The surface this binder covers is built mostly from helices. It offers a greasy stretch of leucine, methionine, isoleucine and valine, a run of small alanines and serines, and a scattering of glutamines and glutamates. It belongs to the anti-adapter protein IraP from Enterobacterales, and its partner here is a helical minibinder of 69 residues.

Target: MKNLVAELLIRLAEKEAESKELVAQVEALEIVMTALLRKLDSEHLRQINESVTSAMNTASVSDAGTDHPEEVTLLENYIQRLLTHPRQ

Starting binder: SDEEIEKIIKAIEKLPPSPQREKVKEIVEELRRLFPGIHPKVVALTVISFGIINNDEGIMTLGIILYLQ

Here is the predicted structure of the unmutated complex.
Amino acid sequence: MKNLVAELLIRLAEKEAESKELVAQVEALEIVMTALLRKLDSEHLRQINESVTSAMNTASVSDAGTDHPEEVTLLENYIQRLLTHPRQ
Amino acid sequence: SDEEIEKIIKAIEKLPPSPQREKVKEIVEELRRLFPGIHPKVVALTVISFGIINNDEGIMTLGIILYLQ
């Protein structure tokens, strides 16, 4: 099909633009979340950590979690890093 | 895609009624309006972040499931 290469090139350009935008959006969210989390006392952070652990366990056994076990691990590691290593 | 974000909004509407549910729904609707090309995973991450800030385990769980889809 003559248009297949053109369609693939358009998809690649869209994916590259999407990736750059996604990185910027995630970095902005991380900076804001880190600043907010630093204002919380240790008891509040402990309660959040307990709730996150419970939420991750529930999500991990869902259809989406069992279909994507590597993503569950990566997401949990990232969230835990955010909660325990606040950025400056 | 806009279809994927509509699925996120519908998933939020299935949560038990609460002020937090209405606020996170409004945030997602506003993100779709202000940023028409917003990636669905960024919307899911926003739902997770809102759940974390408000210590709302139900919203955290939903956001995580949406992110994994």
């Amino acid at each position: 099909m003559k248009n297949l290469v053109a369609e693939l090139l358009i998809r690649l350009a869209e994916k590259e633009a999407e990736s750059k935008e996604l990185v910027a959006q995630v970095e902005a969210l991380e900076i804001v979340m880190t600043a907010l989390l630093r204002k919380l006392d240790s008891e509040h952070l402990r309660q959040i950590n307990e709730s996150v652990t419970s939420a991750m366990n529930t999500a991990s056994v869902s259809d989406a979690g069992t279909d994507h076990p590597e993503e569950v691990t990566l997401l949990e590691n990232y969230i835990q890093r955010l909660l325990t290593h606040p950025r400056q | 895609s806009d279809e994927e974000i509509e699925k996120i909004i519908k998933a939020i509407e299935k949560l038990p009624p609460s002020p937090q549910r209405e606020k996170v729904k409004e945030i997602v609707e506003e993100l779709r309006r202000l940023f028409p090309g917003i990636h669905p995973k960024v919307v899911a991450l926003t739902v997770i972040s809102f759940g974390i800030i408000n210590n709302d385990e139900g919203i955290m769980t939903l956001g995580i499931i949406l992110y994994l889809q």

Every structure and binding outcome here is predicted, not measured. Each mutant is made from, and compared with, the working design, meaning the best binder so far.

## Mutant 1: S49V

Binder Ser49, in helix 3, rests against target Met33. Would S49V be worth keeping?

Result: No, predicted binding declines. Valine still reaches Met33, but binder Ile53 loses its contact with that methionine. A branched side chain here may crowd its neighbour.

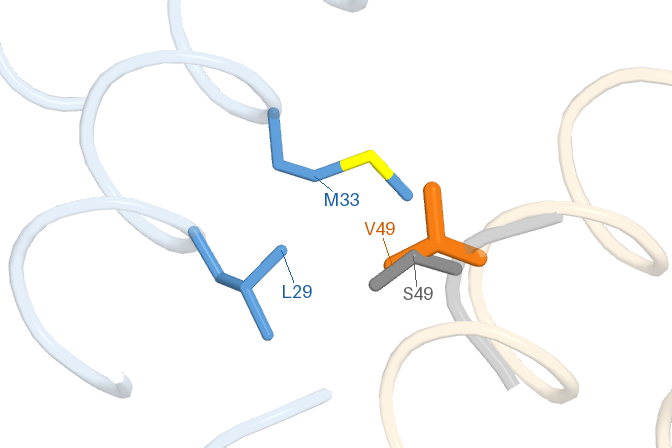
S49V beside target Leu29 and Met33, with the old side chain gray, the new one orange and target residues blue. Each close-up shows one of several predicted models, with close polar atoms joined by dashes; the discussion ignores those that don't recur across predictions.

## Mutant 2: I52M

Binder Ile52, also in helix 3, sits among target Met33, Ile48 and Val52. Does I52M damage the interface?

Result: No, predicted binding holds, though the replacement is not kept. Methionine retains target Ile48 and trades Met33 and Val52 for Ile79 and Leu83, apparently an even exchange of hydrophobic contacts.

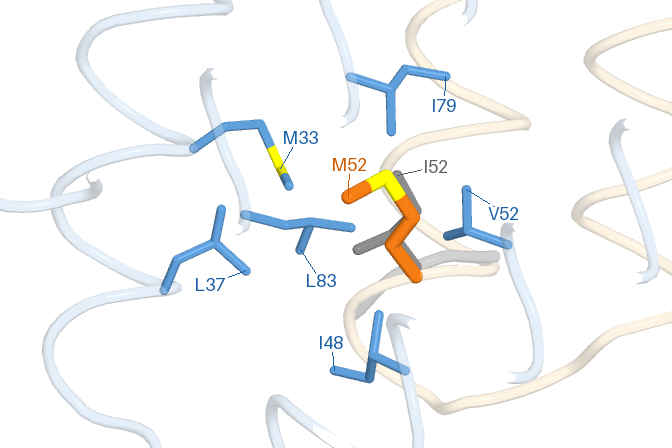
I52M with target Met33, Ile48, Val52, Ile79 and Leu83.

## Mutant 3: L34E+S49K+I53V

Binder Leu34, in helix 2, has no steady target contact. Ser49 and Ile53 share target Met33, and Ile53 also meets target Leu36. What is the likely effect of L34E+S49K+I53V?

Result: A large predicted loss, with no reliable bound arrangement. Lysine's charge beside a greasy methionine is a plausible cause, though it is not tested alone.

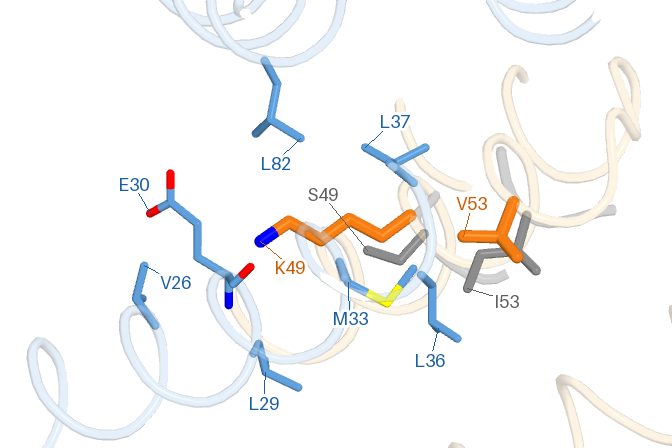
S49K and I53V near target Leu29, Met33 and Leu36.

## Mutant 4: V42T+E57Y+M60F

Binder Val42, in helix 3, touches target Gln25. In helix 4, Glu57 hydrogen-bonds to target Ser54, and Met60 lies across target Ser51, Val52 and Ala55. Is V42T+E57Y+M60F affinity-enhancing, affinity-reducing or neutral?

Result: Strongly affinity-reducing in the prediction, which cannot place the binder with confidence. The aromatic rings may be too bulky for this closely fitted stretch.

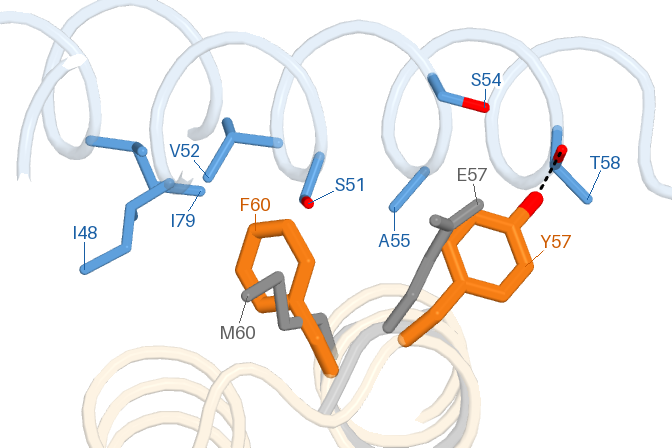
M60F and E57Y with target Ser51, Val52, Ser54 and Ala55.

## Mutant 5: N55T+M60W

Binder loop residue Asn55 touches target Ile48 and hydrogen-bonds to target Ser51, part of the patch under binder Met60. How does N55T+M60W affect affinity?

Result: Predicted affinity falls steeply, and no trustworthy complex emerges. Tryptophan may not fit, threonine may give up the hydrogen bond, or both.

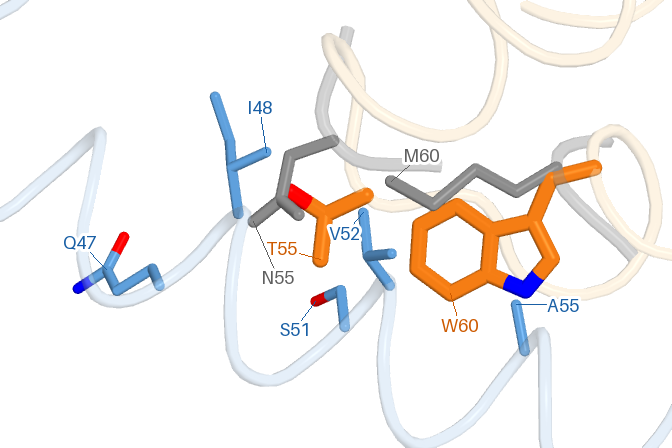
M60W and N55T with target Ile48, Ser51, Val52 and Ala55.

## Mutant 6: I48W+Y67V+Q69E

The binder's own Ile48, in helix 3, grazes target Leu75 and Ile79. Its Tyr67, in helix 4, leans on that leucine, and its terminal Gln69 brushes target Ala64. Is it true that I48W+Y67V+Q69E would impair recognition?

Result: True, predicted recognition is badly impaired, leaving the binder's position uncertain. Adding bulk at one spot and removing it at another may spoil the fit around target Leu75.

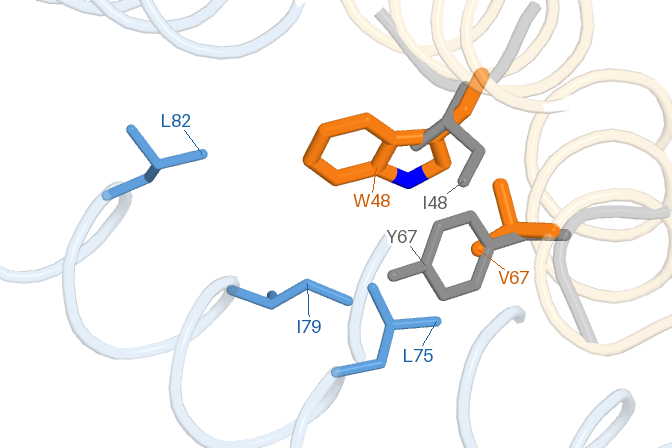
I48W and Y67V with target Leu75, Ile79 and Leu82.

## Mutant 7: T46R+I53M+L68E

Binder Thr46, in helix 3, skims target Leu29, and Ile53 meets target Met33 and Leu36. Binder Leu68 nestles among target Ala64, Glu71 and Val72, with a backbone hydrogen bond to target His68. Would T46R+I53M+L68E be worth adopting?

Result: No, predicted binding declines sharply, without a dependable docked structure. Placing charges against nonpolar surface is a likely cost.

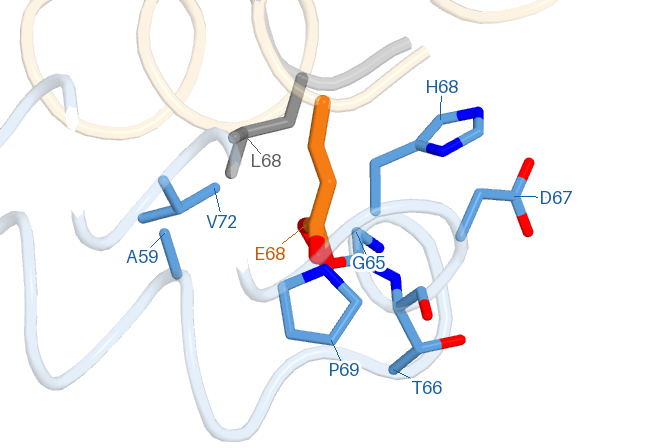
L68E near target Ala59, His68 and Val72.

## Mutant 8: I53Q+I65S+Y67S

Binder Ile53 covers target Met33 and Leu36. In helix 4, Ile65 covers target Ala59 and Ser62, and Tyr67 covers target Leu75. Does I53Q+I65S+Y67S damage the interface?

Result: Yes, binding is predicted to suffer greatly, and no convincing complex forms. Each replacement removes hydrophobic surface, probably loosening several parts of the interface at once.

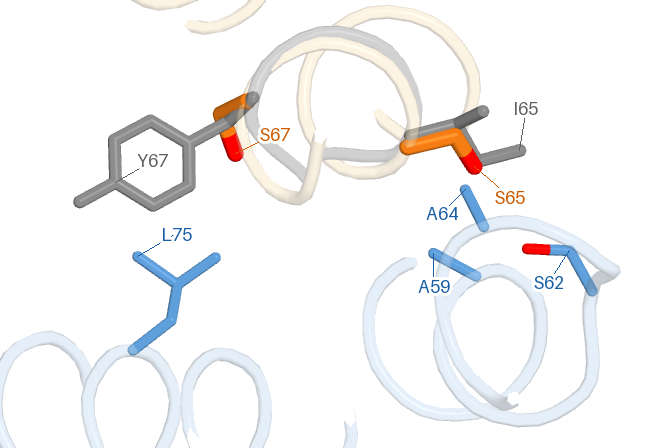
I65S and Y67S with target Ala59, Ser62 and Leu75.

## Mutant 9: N55F+L68H

Binder Asn55 hydrogen-bonds to target Ser51, while Leu68 tucks the end of helix 4 against target Ala64, Glu71 and Val72. What is the likely effect of N55F+L68H?

Result: A large predicted loss, with the binding mode unresolved. Phenylalanine cannot make asparagine's side-chain hydrogen bond, and histidine is more polar than leucine, so either could be responsible.

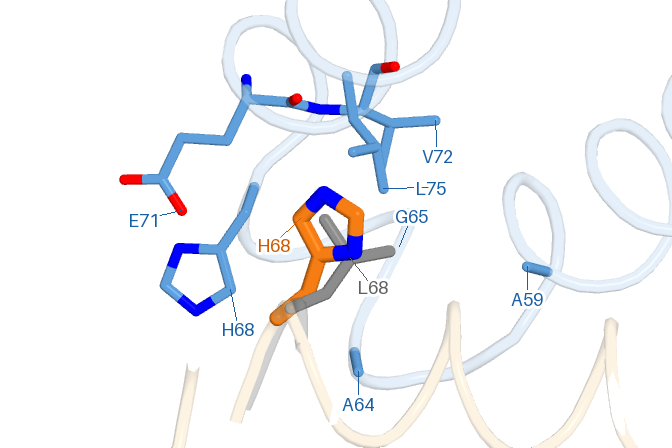
Binder L68H among target Ala64, His68, Glu71 and Val72.

## Mutant 10: M60I

The working design is still the starting binder, whose Met60 spans target Ser51, Val52 and Ala55. Does M60I enhance affinity, reduce it or leave it alone?

Result: It enhances predicted affinity, and M60I joins the working design. Isoleucine keeps target Ser51 and Ala55 but releases Val52, while binder Glu57 now rests against target Ser54. A shorter, less flexible side chain may let the helices settle together, consistent with the poor showing of the mutants carrying aromatics here.

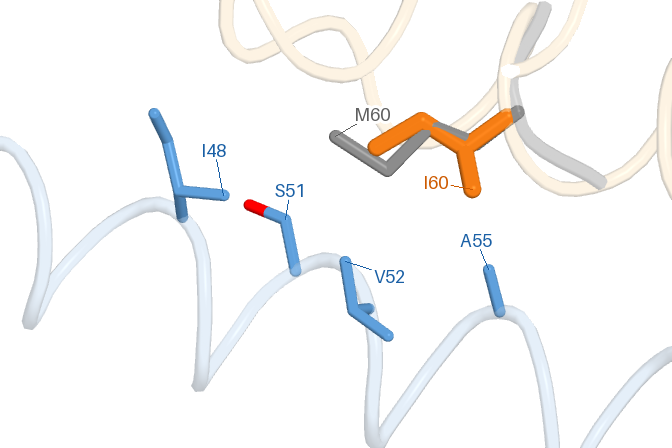
M60I with target Ile48, Ser51, Val52 and Ala55.

## Mutant 11: I65D

Binder Ile65 lies over target Ala59 and Ser62. What does I65D do to affinity?

Result: Predicted affinity drops sharply. Aspartate makes only glancing contact with either residue. This lone replacement suggests that the site needs nonpolar cover, which a short, charged side chain cannot supply.

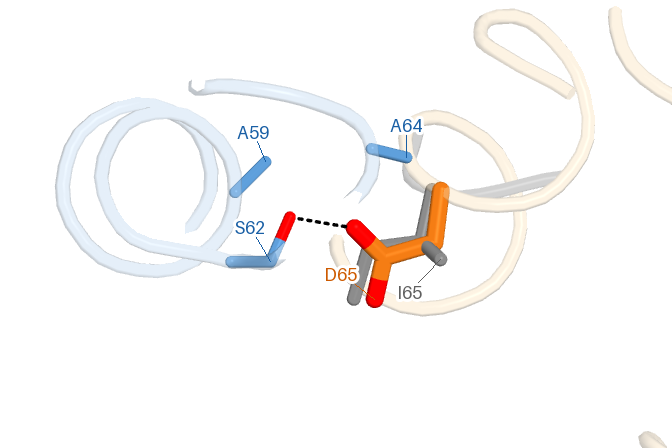
I65D with target Ala59, Ser62 and Ala64.

## Mutant 12: L45F

Binder Leu45, in helix 3, only just reaches target Val26, Leu29 and Leu75. Is it true that L45F would impair recognition?

Result: True, predicted recognition weakens. Phenylalanine makes firmer contact, with target Leu29 and Tyr78, so the contacts alone do not explain the loss.

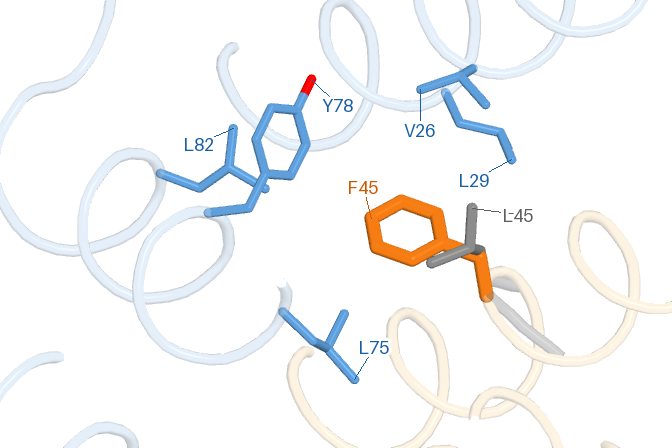
L45F with target Val26, Leu29, Leu75 and Tyr78.

## Mutant 13: V42I+S49A+I65K

Binder Val42 touches target Gln25, Ser49 touches target Met33, and Ile65 covers target Ala59 and Ser62. Would V42I+S49A+I65K be worth keeping?

Result: No, predicted binding declines severely. Ile42 adds target Leu22 and Val26, and Ala49 retains target Met33, but Lys65 loses target Ser62. Given I65D, charge at position 65 is the leading suspect.

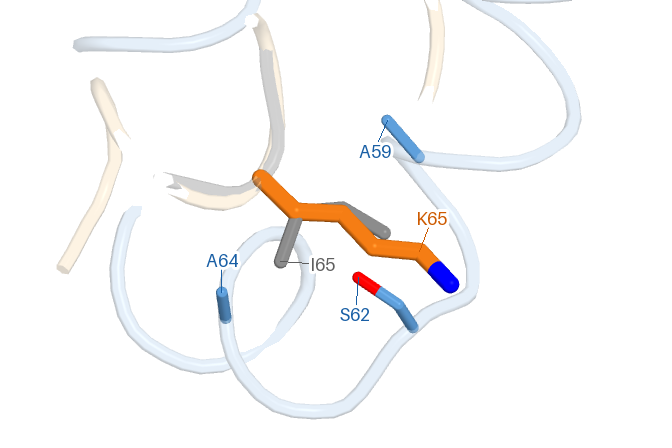
I65K with target Ala59, Ser62 and Ala64.

## Mutant 14: D2S+L34R+I52M

Binder Asp2, in helix 1, and Leu34 make no lasting target contact, while Ile52 meets target Met33, Ile48 and Val52. Does D2S+L34R+I52M damage the interface?

Result: No, predicted binding benefits, and all three replacements are carried forward. Met52 keeps isoleucine's partners and extends to target Ile79 and Leu83, while Ser2 and Arg34 stay off the interface. The wider reach may help, but I52M alone is neutral in the starting binder, so no single replacement earns the credit.

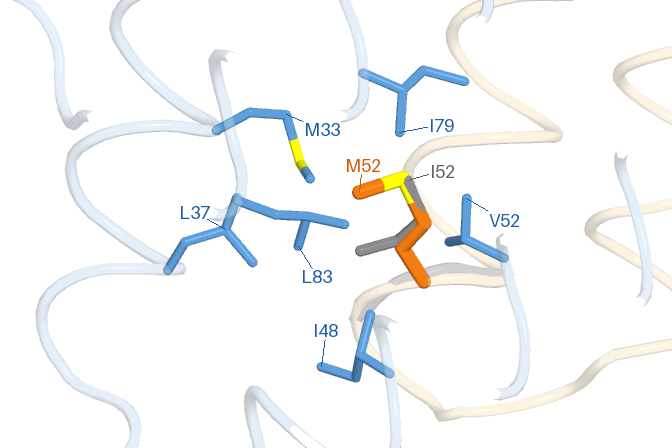
I52M among target Met33, Ile48, Val52, Ile79 and Leu83.

## Mutant 15: R34E+M52I+T61I

Binder Arg34 has no steady target partner, Met52 spans the hydrophobic cluster just described, and Thr61, in helix 4, meets target Ala55 and Thr58. What is the likely effect of R34E+M52I+T61I?

Result: A predicted loss in binding. Ile52 holds only target Ile48 and Val52, while Ile61 keeps threonine's partners. Binder Glu57 shifts its packing from target Ser54 to Ala55, Asn55 loses target Gln47, and Ile65 loses target Ala59. This scattered loosening may account for the decline.

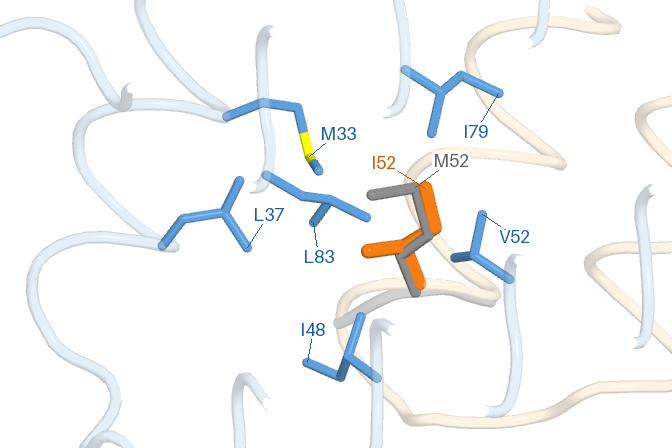
M52I with target Met33, Ile48, Val52, Ile79 and Leu83.

## Mutant 16: V42T+S49A+M52I

Binder Val42 touches target Gln25, Ser49 touches target Met33, and Met52 reaches from that methionine to target Ile79 and Leu83. Is V42T+S49A+M52I affinity-enhancing, affinity-reducing or neutral?

Result: Neutral in the prediction, so the working design stands. Binder Thr42 and the backbone at His39 gain hydrogen bonds with target Gln25, and Ala49 keeps target Met33. Binder Glu57 and Tyr67 pick up target Ala55 and Glu71, respectively. However, Ile52 gives up target Ile79 and Leu83, and Ile65 loses target Ser62, so gains and losses may cancel.

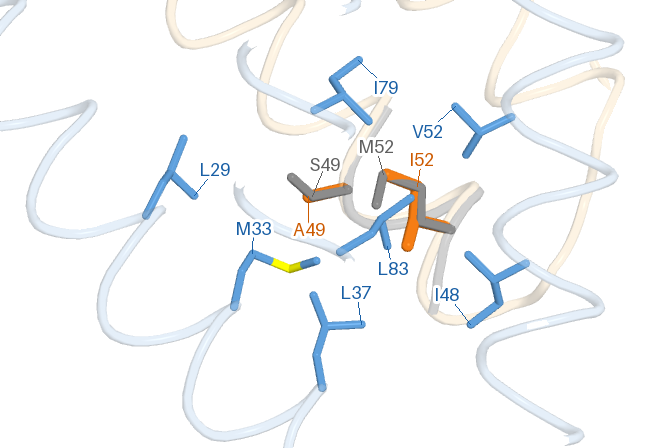
M52I and S49A with target Met33, Ile48, Val52 and Ile79.

## Mutant 17: K23R+A44L

Neither binder Lys23, in helix 2, nor Ala44, in helix 3, steadily touches the target. How does K23R+A44L affect affinity?

Result: Predicted affinity increases, and both replacements are kept. The new side chains also lack steady target contacts, but binder Gly37 and His39 gain backbone hydrogen bonds with target Gln25. The effect is presumably indirect, perhaps through internal packing that positions their loop.

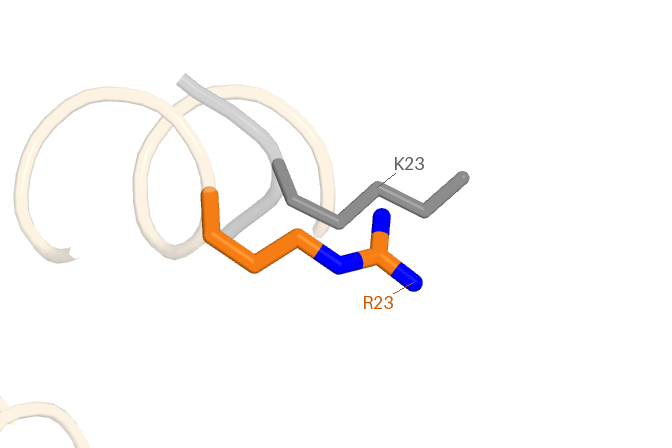
K23R, with the old binder laid onto the new pose and no target residue close enough to draw.

## Mutant 18: T46M+I60L+Y67R

Binder Thr46 grazes target Leu29, Ile60 sits on target Ser51 and Ala55, and Tyr67 leans on target Leu75. Is it true that T46M+I60L+Y67R would impair recognition?

Result: True, predicted recognition is greatly impaired. Met46 settles against target Leu29, Leu60 adds target Val52, and Arg67 exchanges target Leu75 for a salt bridge with Glu71. Meanwhile binder Gly37 loses its bond to target Gln25, Met52 loses target Ile79, and Asn55 loses target Ile48. The new contacts apparently cannot repay those losses.

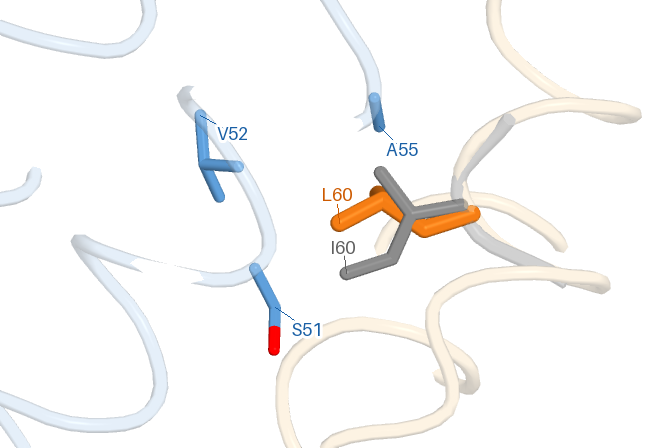
I60L with target Ser51, Val52 and Ala55.

## What IraP wants from a binder

The best design is mutant 17, which carries D2S+K23R+L34R+A44L+I52M+M60I. It is predicted to bind far better than the starting binder, with a confidently modelled interface.

Final binder: SSEEIEKIIKAIEKLPPSPQRERVKEIVEELRRRFPGIHPKVVLLTVISFGMINNDEGIITLGIILYLQ

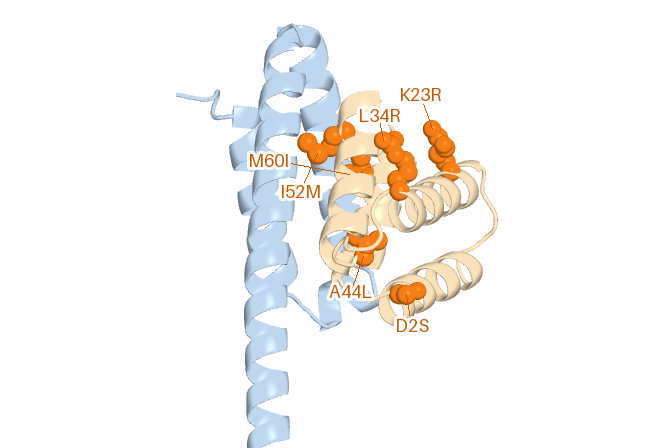
The final complex, with the target pale blue, the binder pale orange and side chains that differ from the start as orange spheres.

The predictions favor a hydrophobic centre of moderate size. Binder Met52 spans target Met33, Ile48, Val52, Ile79 and Leu83, though isoleucine can serve there, and Ile53 covers target Met33 and Leu36. Nearby position 49 appears best kept small.

Along binder helix 4, they favor compact Ile60 against target Ser51 and Ala55, with Thr61 alongside and nonpolar Ile65 over target Ala59 and Ser62. Binder Ile64, never varied, lies against target Ala55, Met56, Ala59 and Leu75. Tyr67 and Leu68 cover target Leu75 and Val72, respectively, although the case for keeping them rests on combined mutants.

Polar contacts complete the modelled interface. Binder Asn55 and Glu57 hydrogen-bond to target Ser51 and Ser54, respectively, His39 bonds to target Glu18, and Gly37 and His39 make backbone bonds with target Gln25. Replacements outside the interface may help seat that loop.

The predictions argue against aspartate at binder position 65, valine at 49 and phenylalanine at 45. With less certainty, they also disfavor lysine at 65, aromatics at 60, and charged or polar side chains in place of the hydrophobic contacts at 53, 67 and 68.